The antibody Fv covered a patch of an NlpC/P60 family protein from an unclassified Roseivivax, made up of a short helix near the C-terminus and the strands and loops around it. The target sequence may be just one domain of that protein.

Target: MQWSDEWIGLRYAEGARGPHAFDCLGLFIALQKARHGREIPDPACSIQQAVRRRVVAGMKASGDWLPVDRPEAGDALLFRVGRHAVHVGYCLGPRLMLHTEREGPGSVIEDFTFEPWRARLNGVFRFNA

Starting Fv: VH: EVQLVQSGAEVKKPGESLKISCKGSGYTLTVDHFHWVRQAPGQRLEWMGSIGLLYGETAYNQKFKDRFVFSLDTSVSTAYLQISSLKAEDTAVYYCARDHQSPLYYWGQGTTVTVSS VL: DIQMTQSPSSVSASVGDRVTITCSASQGDDDYLNWYQQKPGKAPKLLIYHADDLESGVPSRFSGSGSGTDFTLTISSLQPEDFATYYCQYSTSDSGTFGGGTKLEIK

Predicted complex (target, then binder):
Amino acid sequence: MQWSDEWIGLRYAEGARGPHAFDCLGLFIALQKARHGREIPDPACSIQQAVRRRVVAGMKASGDWLPVDRPEAGDALLFRVGRHAVHVGYCLGPRLMLHTEREGPGSVIEDFTFEPWRARLNGVFRFNA
Amino acid sequence: EVQLVQSGAEVKKPGESLKISCKGSGYTLTVDHFHWVRQAPGQRLEWMGSIGLLYGETAYNQKFKDRFVFSLDTSVSTAYLQISSLKAEDTAVYYCARDHQSPLYYWGQGTTVTVSS
Amino acid sequence: DIQMTQSPSSVSASVGDRVTITCSASQGDDDYLNWYQQKPGKAPKLLIYHADDLESGVPSRFSGSGSGTDFTLTISSLQPEDFATYYCQYSTSDSGTFGGGTKLEIK
């Protein structure tokens, strides 16, 4: 059994941080804590609201997350969805991510090297330990 | 800033082969692809295909599945287009381009190929 | 395979005119529909991506619209530097079909 099996099929709810439901940012934060012991600052809001409040820009500027060109497990995958929406996935390796979205069946593993996620990928960021 | 610099113009005879290089510089995501685009004199742009940075995975326009080979040398950030058994109708400008989030954002300057007997 | 039909094939217009170019895709998704400008002897330049997003540095007189299979590029007030050929394109990892192009000539 892969450790990721426990994280599949979890219910989506906007702004949720678990244990009963997550949004994409909540799932990402929970995985960082569970897999790496990382305490990611939690804006306690959706990723769209965090972007509007410049929380994501602040995290990039702090140097805690560095842009990289080759995805590795644990990386943050930032996506652009439509004109203004932002989405985050937890990288599992060079082509797979664990994520959740409002219109999906709950948390899933997907191949981000395929369309449409390939065209949506806006950046890959690695935690600067 | 991403830049794509192509090798210089080529004049060839029918039956010969050639290899066009396209050297990229600047930040690049591994999910982004190089694309090859052909434009014969006075003609429309034709998409020839793409090659991905992650595994060298290729996709060819069916028209260009024969005689045209894409390759990649990631150690020097360079994509190649090899054309074998050249024909007069291969006379064209050949562009490399790089996508990002769908559009071909970055274009090389083009390589003019002339095939004449 | 995606088929792209672009019309008109050419336009002759005066400075200040509104110019409209259309593109129909056999199957399409807004996220993959892009517009380019090409001047003689030059590589194409991206104008609009994802059907209606204006690329940085492109004048606001250019706009894109449409969804599904029918798309439009509009130049609201033609300038002398807009003399060029325009292409729509459907672009994914597995496809990159261009429309036939529209040559814009100034009267």

All structures and binding effects here were computed, not measured, and may be mistaken. Antibody residues carry H: or L: and are numbered sequentially along each chain; unprefixed residues belong to the target. Each candidate was compared with the parent sequence, the best design up to that point.

L:D52E + L:S93P was predicted to bind much more weakly. In the parent, L:Asp52 formed a salt bridge with Arg83, while L:Ser93 in CDR-L3 lay against Arg118 and hydrogen-bonded through its backbone to Glu115. The candidate could not be placed reliably on the target. Proline lacks an amide hydrogen and restricts the backbone, so it may have disrupted the Glu115 contact.

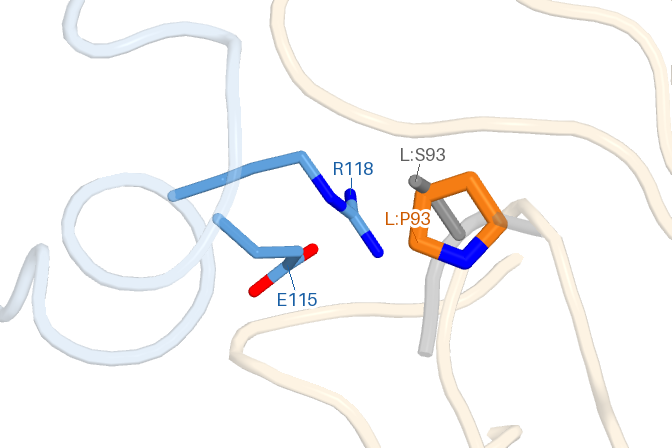
L:S93P beside Glu115 and Arg118, with the old side chain in gray, the new one in orange and target residues in blue. In every panel, a dashed line is a polar contact in that particular model; some don't hold up in repeat predictions, and the text doesn't count them.

H:S102N + L:Y49H was strongly disfavored by the calculation. H:Ser102 in CDR-H3 had only grazed Ala119, and the framework residue L:Tyr49 had no lasting target contact. No dependable complex emerged, a loss those sparse contacts did not explain.

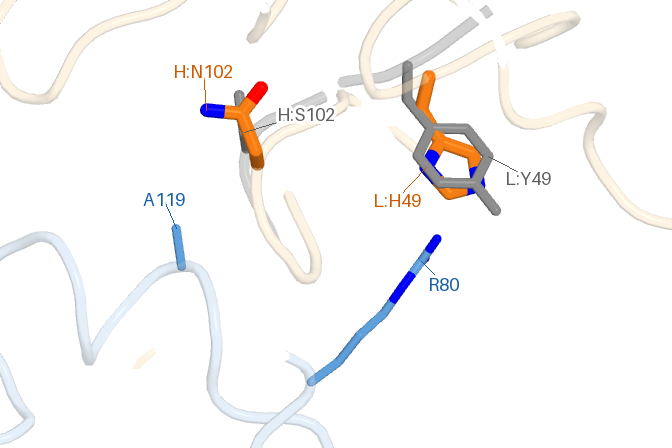
H:S102N and L:Y49H, shown with Arg80 and Ala119.

With L:D31E + L:D52E + L:E55Q + L:S95I, computed binding went up. L:Asp31 in CDR-L1 had made no stable contact, but glutamate, one methylene longer, reached Arg120 to form a salt bridge. L:Glu52 kept the bridge to Arg83 and added packing against it. L:Gln55 and L:Ile95 stayed clear of the target, and L:His50 lost its hydrogen bond to Arg80. Better reach toward the arginines was the likeliest reason for the gain, and L:Glu52's presence here cast further suspicion on the earlier proline. This became the parent sequence.

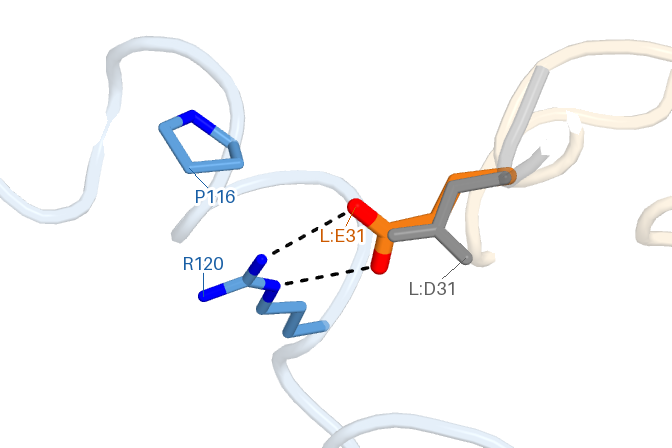
L:D31E near Pro116 and Arg120.

H:D32S + H:H33S + H:L54M + L:Y49W was predicted to bind far worse. H:Asp32 and H:His33 had brushed Arg118, H:Leu54 had rested on Pro94, and L:Tyr49 now skimmed Arg80. The candidate's position was too uncertain to interpret. Removing a negative charge and a ring near Arg118 could have hurt, as could a bulkier framework residue.

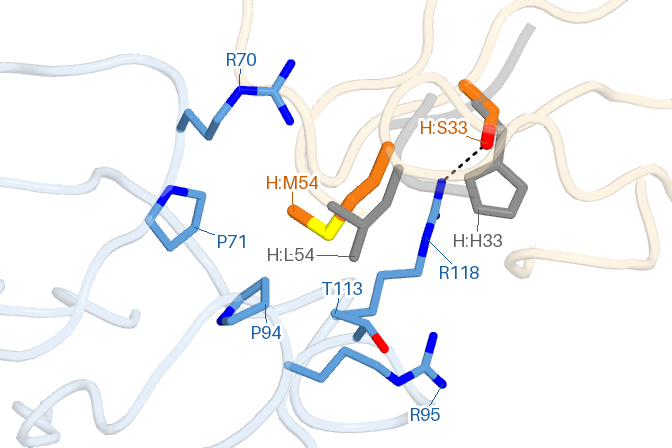
H:L54M and H:H33S amid Arg70, Pro94, Arg95 and Arg118.

H:Y27H + H:D99N was markedly inferior by the score. H:Tyr27 had lain against Val68 and Asp69, hydrogen-bonding to the Val68 backbone, and H:Asp99 in CDR-H3 had paired with Arg118. No convincing binding mode remained. Asparagine cannot form that salt bridge and histidine has less reach than tyrosine, so either edit could have been responsible.

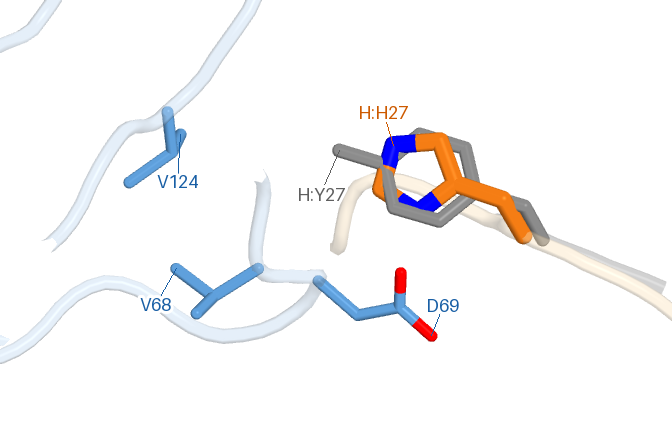
H:Y27H with Val68, Asp69 and Val124.

Computed binding fell sharply with H:T28S + L:Y32M + L:Y49S + L:D53E. In the parent, L:Tyr32 covered Glu115 and Ala119, and L:Asp53 bridged both Arg80 and Arg83; H:Thr28 and L:Tyr49 only fringed Asp69 and Arg80, respectively. The model found no trustworthy arrangement, perhaps because the aromatic cover was gone or the shared carboxylate had moved.

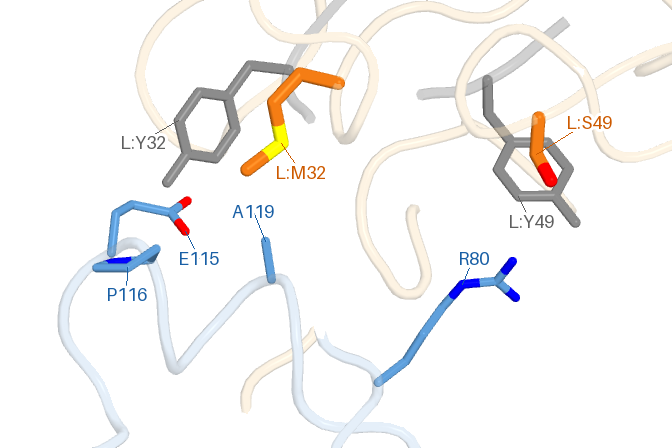
L:Y32M and L:Y49S alongside Arg80, Glu115 and Ala119.

H:T30I + H:Y55F was predicted to bind more tightly. H:Thr30 in CDR-H1 had met the Asp69 backbone and leaned on Arg70; isoleucine spread across Asp69, Arg70 and Pro71. H:Phe55 lay against Arg95 as the tyrosine had. Some packing on Val68, Leu121 and Val124 was lost elsewhere, but the added nonpolar contact with the proline ring plausibly outweighed it. Both edits were carried forward.

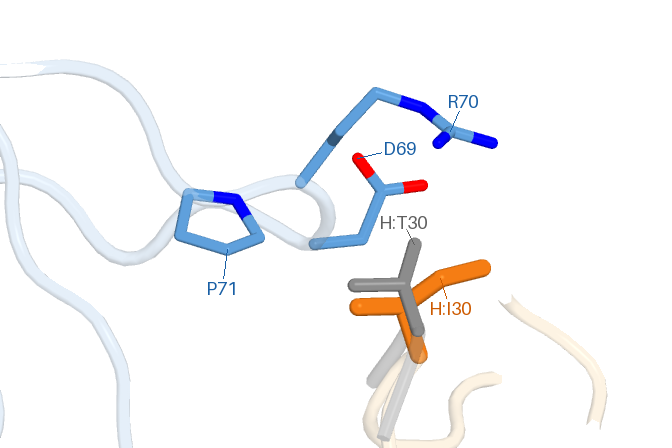
H:T30I next to Asp69, Arg70 and Pro71.

The calculation heavily disfavored H:V31T + L:S93N. H:Val31 had nestled among Phe112, Arg118 and Leu121. Threonine kept the backbone hydrogen bond to Arg118 but no longer packed against that residue. L:Asn93 preserved serine's contacts and added packing on Glu115. A hydroxyl in a largely hydrophobic niche may have been costly, though the two edits were not separated.

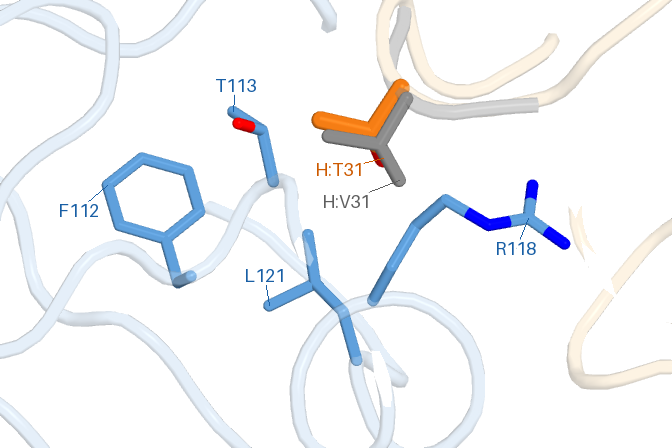
H:V31T among Phe112, Thr113, Arg118 and Leu121.

L:D30E + L:E31D + L:E52D + L:T92P was predicted to bind much worse. It shortened the glutamates that paired with Arg120 and Arg83 and put proline where L:Thr92 touched Glu115; L:Asp30 had no persistent contact. The complex was left unresolved. The loss fitted a preference for the longer acids, but another proline in CDR-L3 could also have caused it.

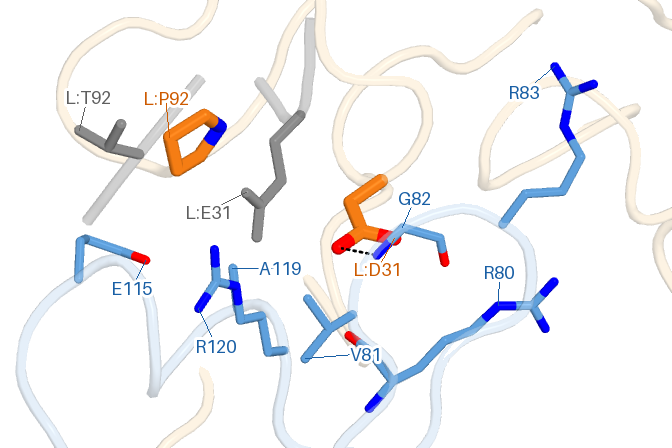
L:E31D and L:T92P with Arg83, Glu115 and Arg120.

H:F55D + H:Y105R was superior by the score. In CDR-H2, H:Phe55 had simply rested on Arg95, whereas aspartate formed a salt bridge with it, and neighboring H:Leu54 gained contact with Arg95 and Thr113. Position H:105 stayed off the target with either residue, so charge pairing was the more likely source of the gain. The pair entered the parent sequence.

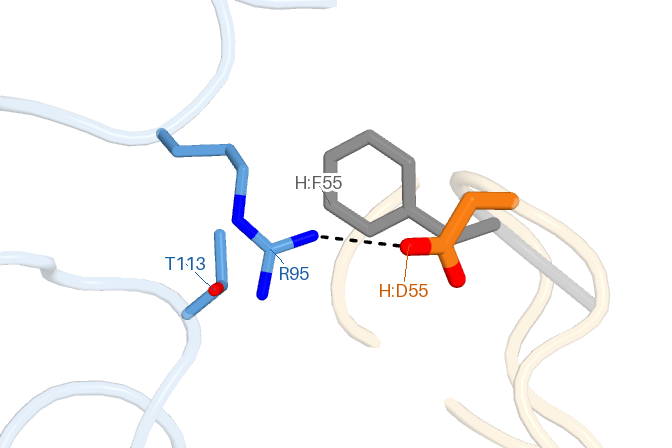
H:F55D beside Arg95 and Thr113.

For H:T28Y + H:I30T + H:D55F + H:H100Q, computed binding went down. H:Thr30 added a hydrogen bond to the Asp69 backbone but gave up Pro71. H:Phe55 traded the Arg95 salt bridge for packing, and H:Leu54 shifted from Arg95 and Thr113 back to Pro94. H:Tyr28 remained marginal, and H:Gln100 lost histidine's faint touch on Leu121. The two reversions probably undid the earlier gains.

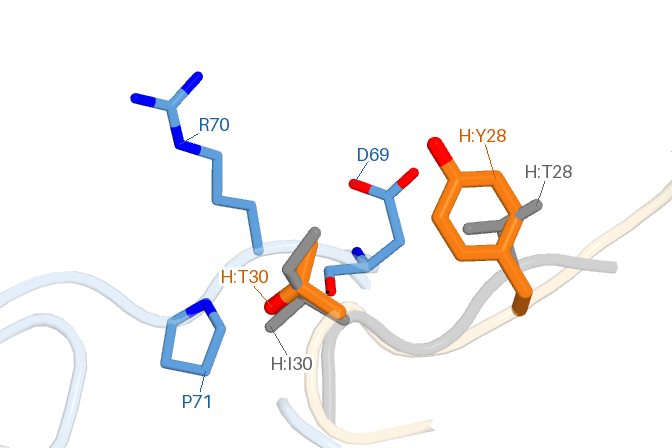
H:I30T and H:T28Y along Asp69, Arg70 and Pro71.

H:T28Y + H:L29R + H:L54Y + H:S102V was predicted to bind far more weakly. H:Leu29 had sat against Leu121 and H:Leu54 against Arg95 and Thr113, while the other two positions were peripheral. No reliable complex was obtained. An arginine forced into a hydrophobic contact, on an already basic surface, was a reasonable suspect.

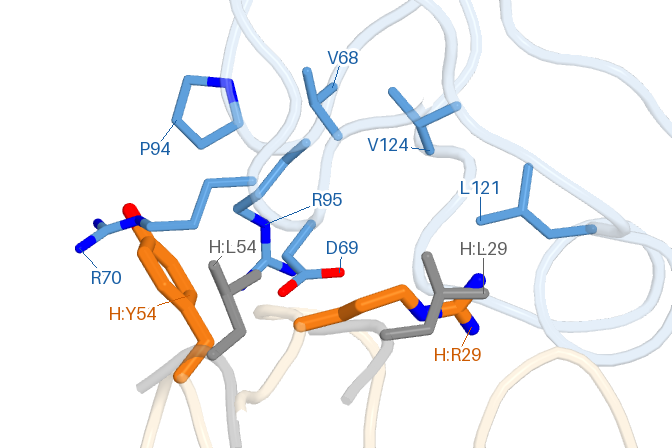
H:L29R and H:L54Y with Val68, Arg95 and Leu121.

H:I30V + H:S102D was greatly inferior by the score. Valine retained isoleucine's contacts with Asp69, Arg70 and Pro71, and H:Asp102, like serine, only grazed Ala119. Adjacent H:Gln101, however, lost its packing on Ala119 and its hydrogen bond to the Leu121 backbone, settling against Asn122. The new charge may have disturbed CDR-H3.

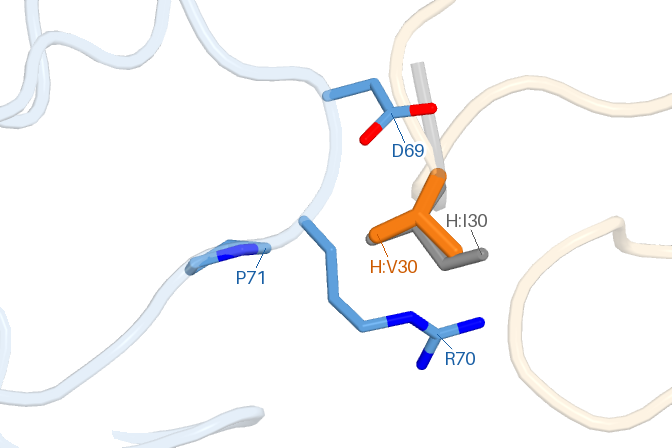
H:I30V against Asp69, Arg70 and Pro71.

Computed binding dropped steeply with H:H33E + L:D53E. H:Glu33 kept histidine's packing on Arg118 and added a salt bridge. L:Glu53 still paired with Arg80 but only lay against Arg83, where aspartate had bridged both. The longer acid may have fitted poorly there, or H:Glu33 may have competed with H:Asp99 for Arg118.

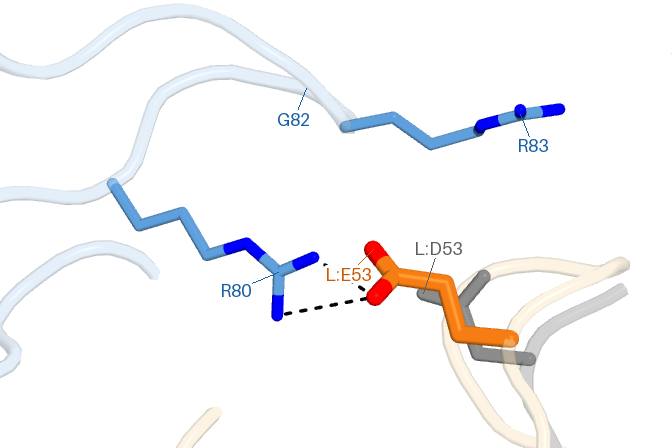
L:D53E with Arg80, Gly82 and Arg83.

H:L54D + L:T92K was predicted to bind much worse. H:Asp54 exchanged leucine's packing on Arg95 and Thr113 for a salt bridge to Arg95, which H:Asp55 already served. L:Lys92 touched Glu115 as threonine had, without pairing with it. H:Tyr27 gained contact with Pro67 and L:Tyr32 a hydrogen bond to Glu115, but H:Gln101 lost its bond to the Leu121 backbone and L:Glu52 its packing on Arg83. Charge apparently made a poor substitute for close fit.

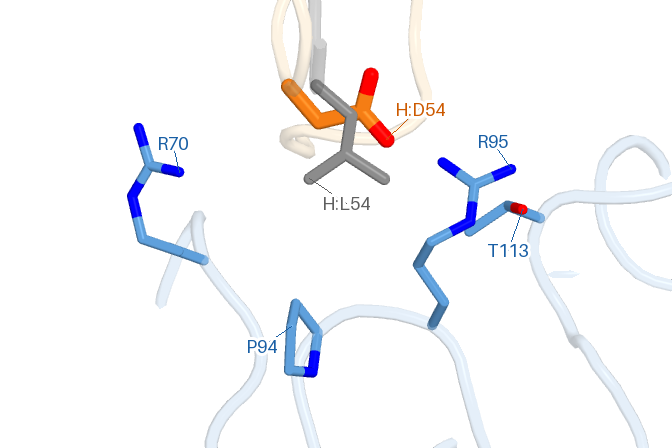
H:L54D near Pro94, Arg95 and Thr113.

The best design overall therefore carried H:T30I + H:Y55D + H:Y105R + L:D31E + L:D52E + L:E55Q + L:S95I. It was predicted to bind far better than the starting Fv, with moderate confidence in the modelled interface.

Final Fv: VH: EVQLVQSGAEVKKPGESLKISCKGSGYTLIVDHFHWVRQAPGQRLEWMGSIGLLDGETAYNQKFKDRFVFSLDTSVSTAYLQISSLKAEDTAVYYCARDHQSPLRYWGQGTTVTVSS VL: DIQMTQSPSSVSASVGDRVTITCSASQGDDEYLNWYQQKPGKAPKLLIYHAEDLQSGVPSRFSGSGSGTDFTLTISSLQPEDFATYYCQYSTSDIGTFGGGTKLEIK

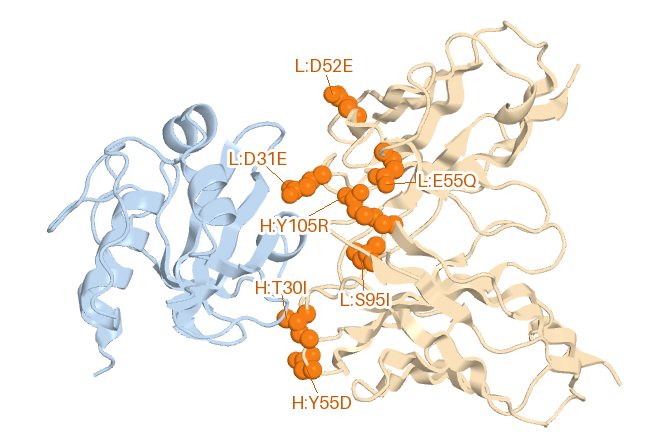
The final complex, with the target in pale blue, the Fv in pale orange and side chains that differ from the start as orange spheres.

Although no edit was tested alone, the predictions favored well-placed acids facing the target's arginines: aspartate at H:55 for Arg95, at H:99 for Arg118 and at L:53 for Arg80 and Arg83, and glutamate at L:31 for Arg120 and at L:52 for Arg83. They also favored aliphatic side chains at H:29 and H:31 around Leu121 and Phe112, at H:30 over Pro71 and at H:54 by Thr113. H:His33 on Arg118, H:Gln101 bonded to Leu121 and Asn122, and L:Tyr32, L:Thr92 and L:Ser93 around Glu115 completed the interface. The changes to avoid, by these predictions, were prolines in CDR-L3, polar replacements at the hydrophobic contacts, extra acids aimed at arginines that already had partners, and substitutions at H:Ser102 or L:Tyr49, which appeared only in disfavored candidates.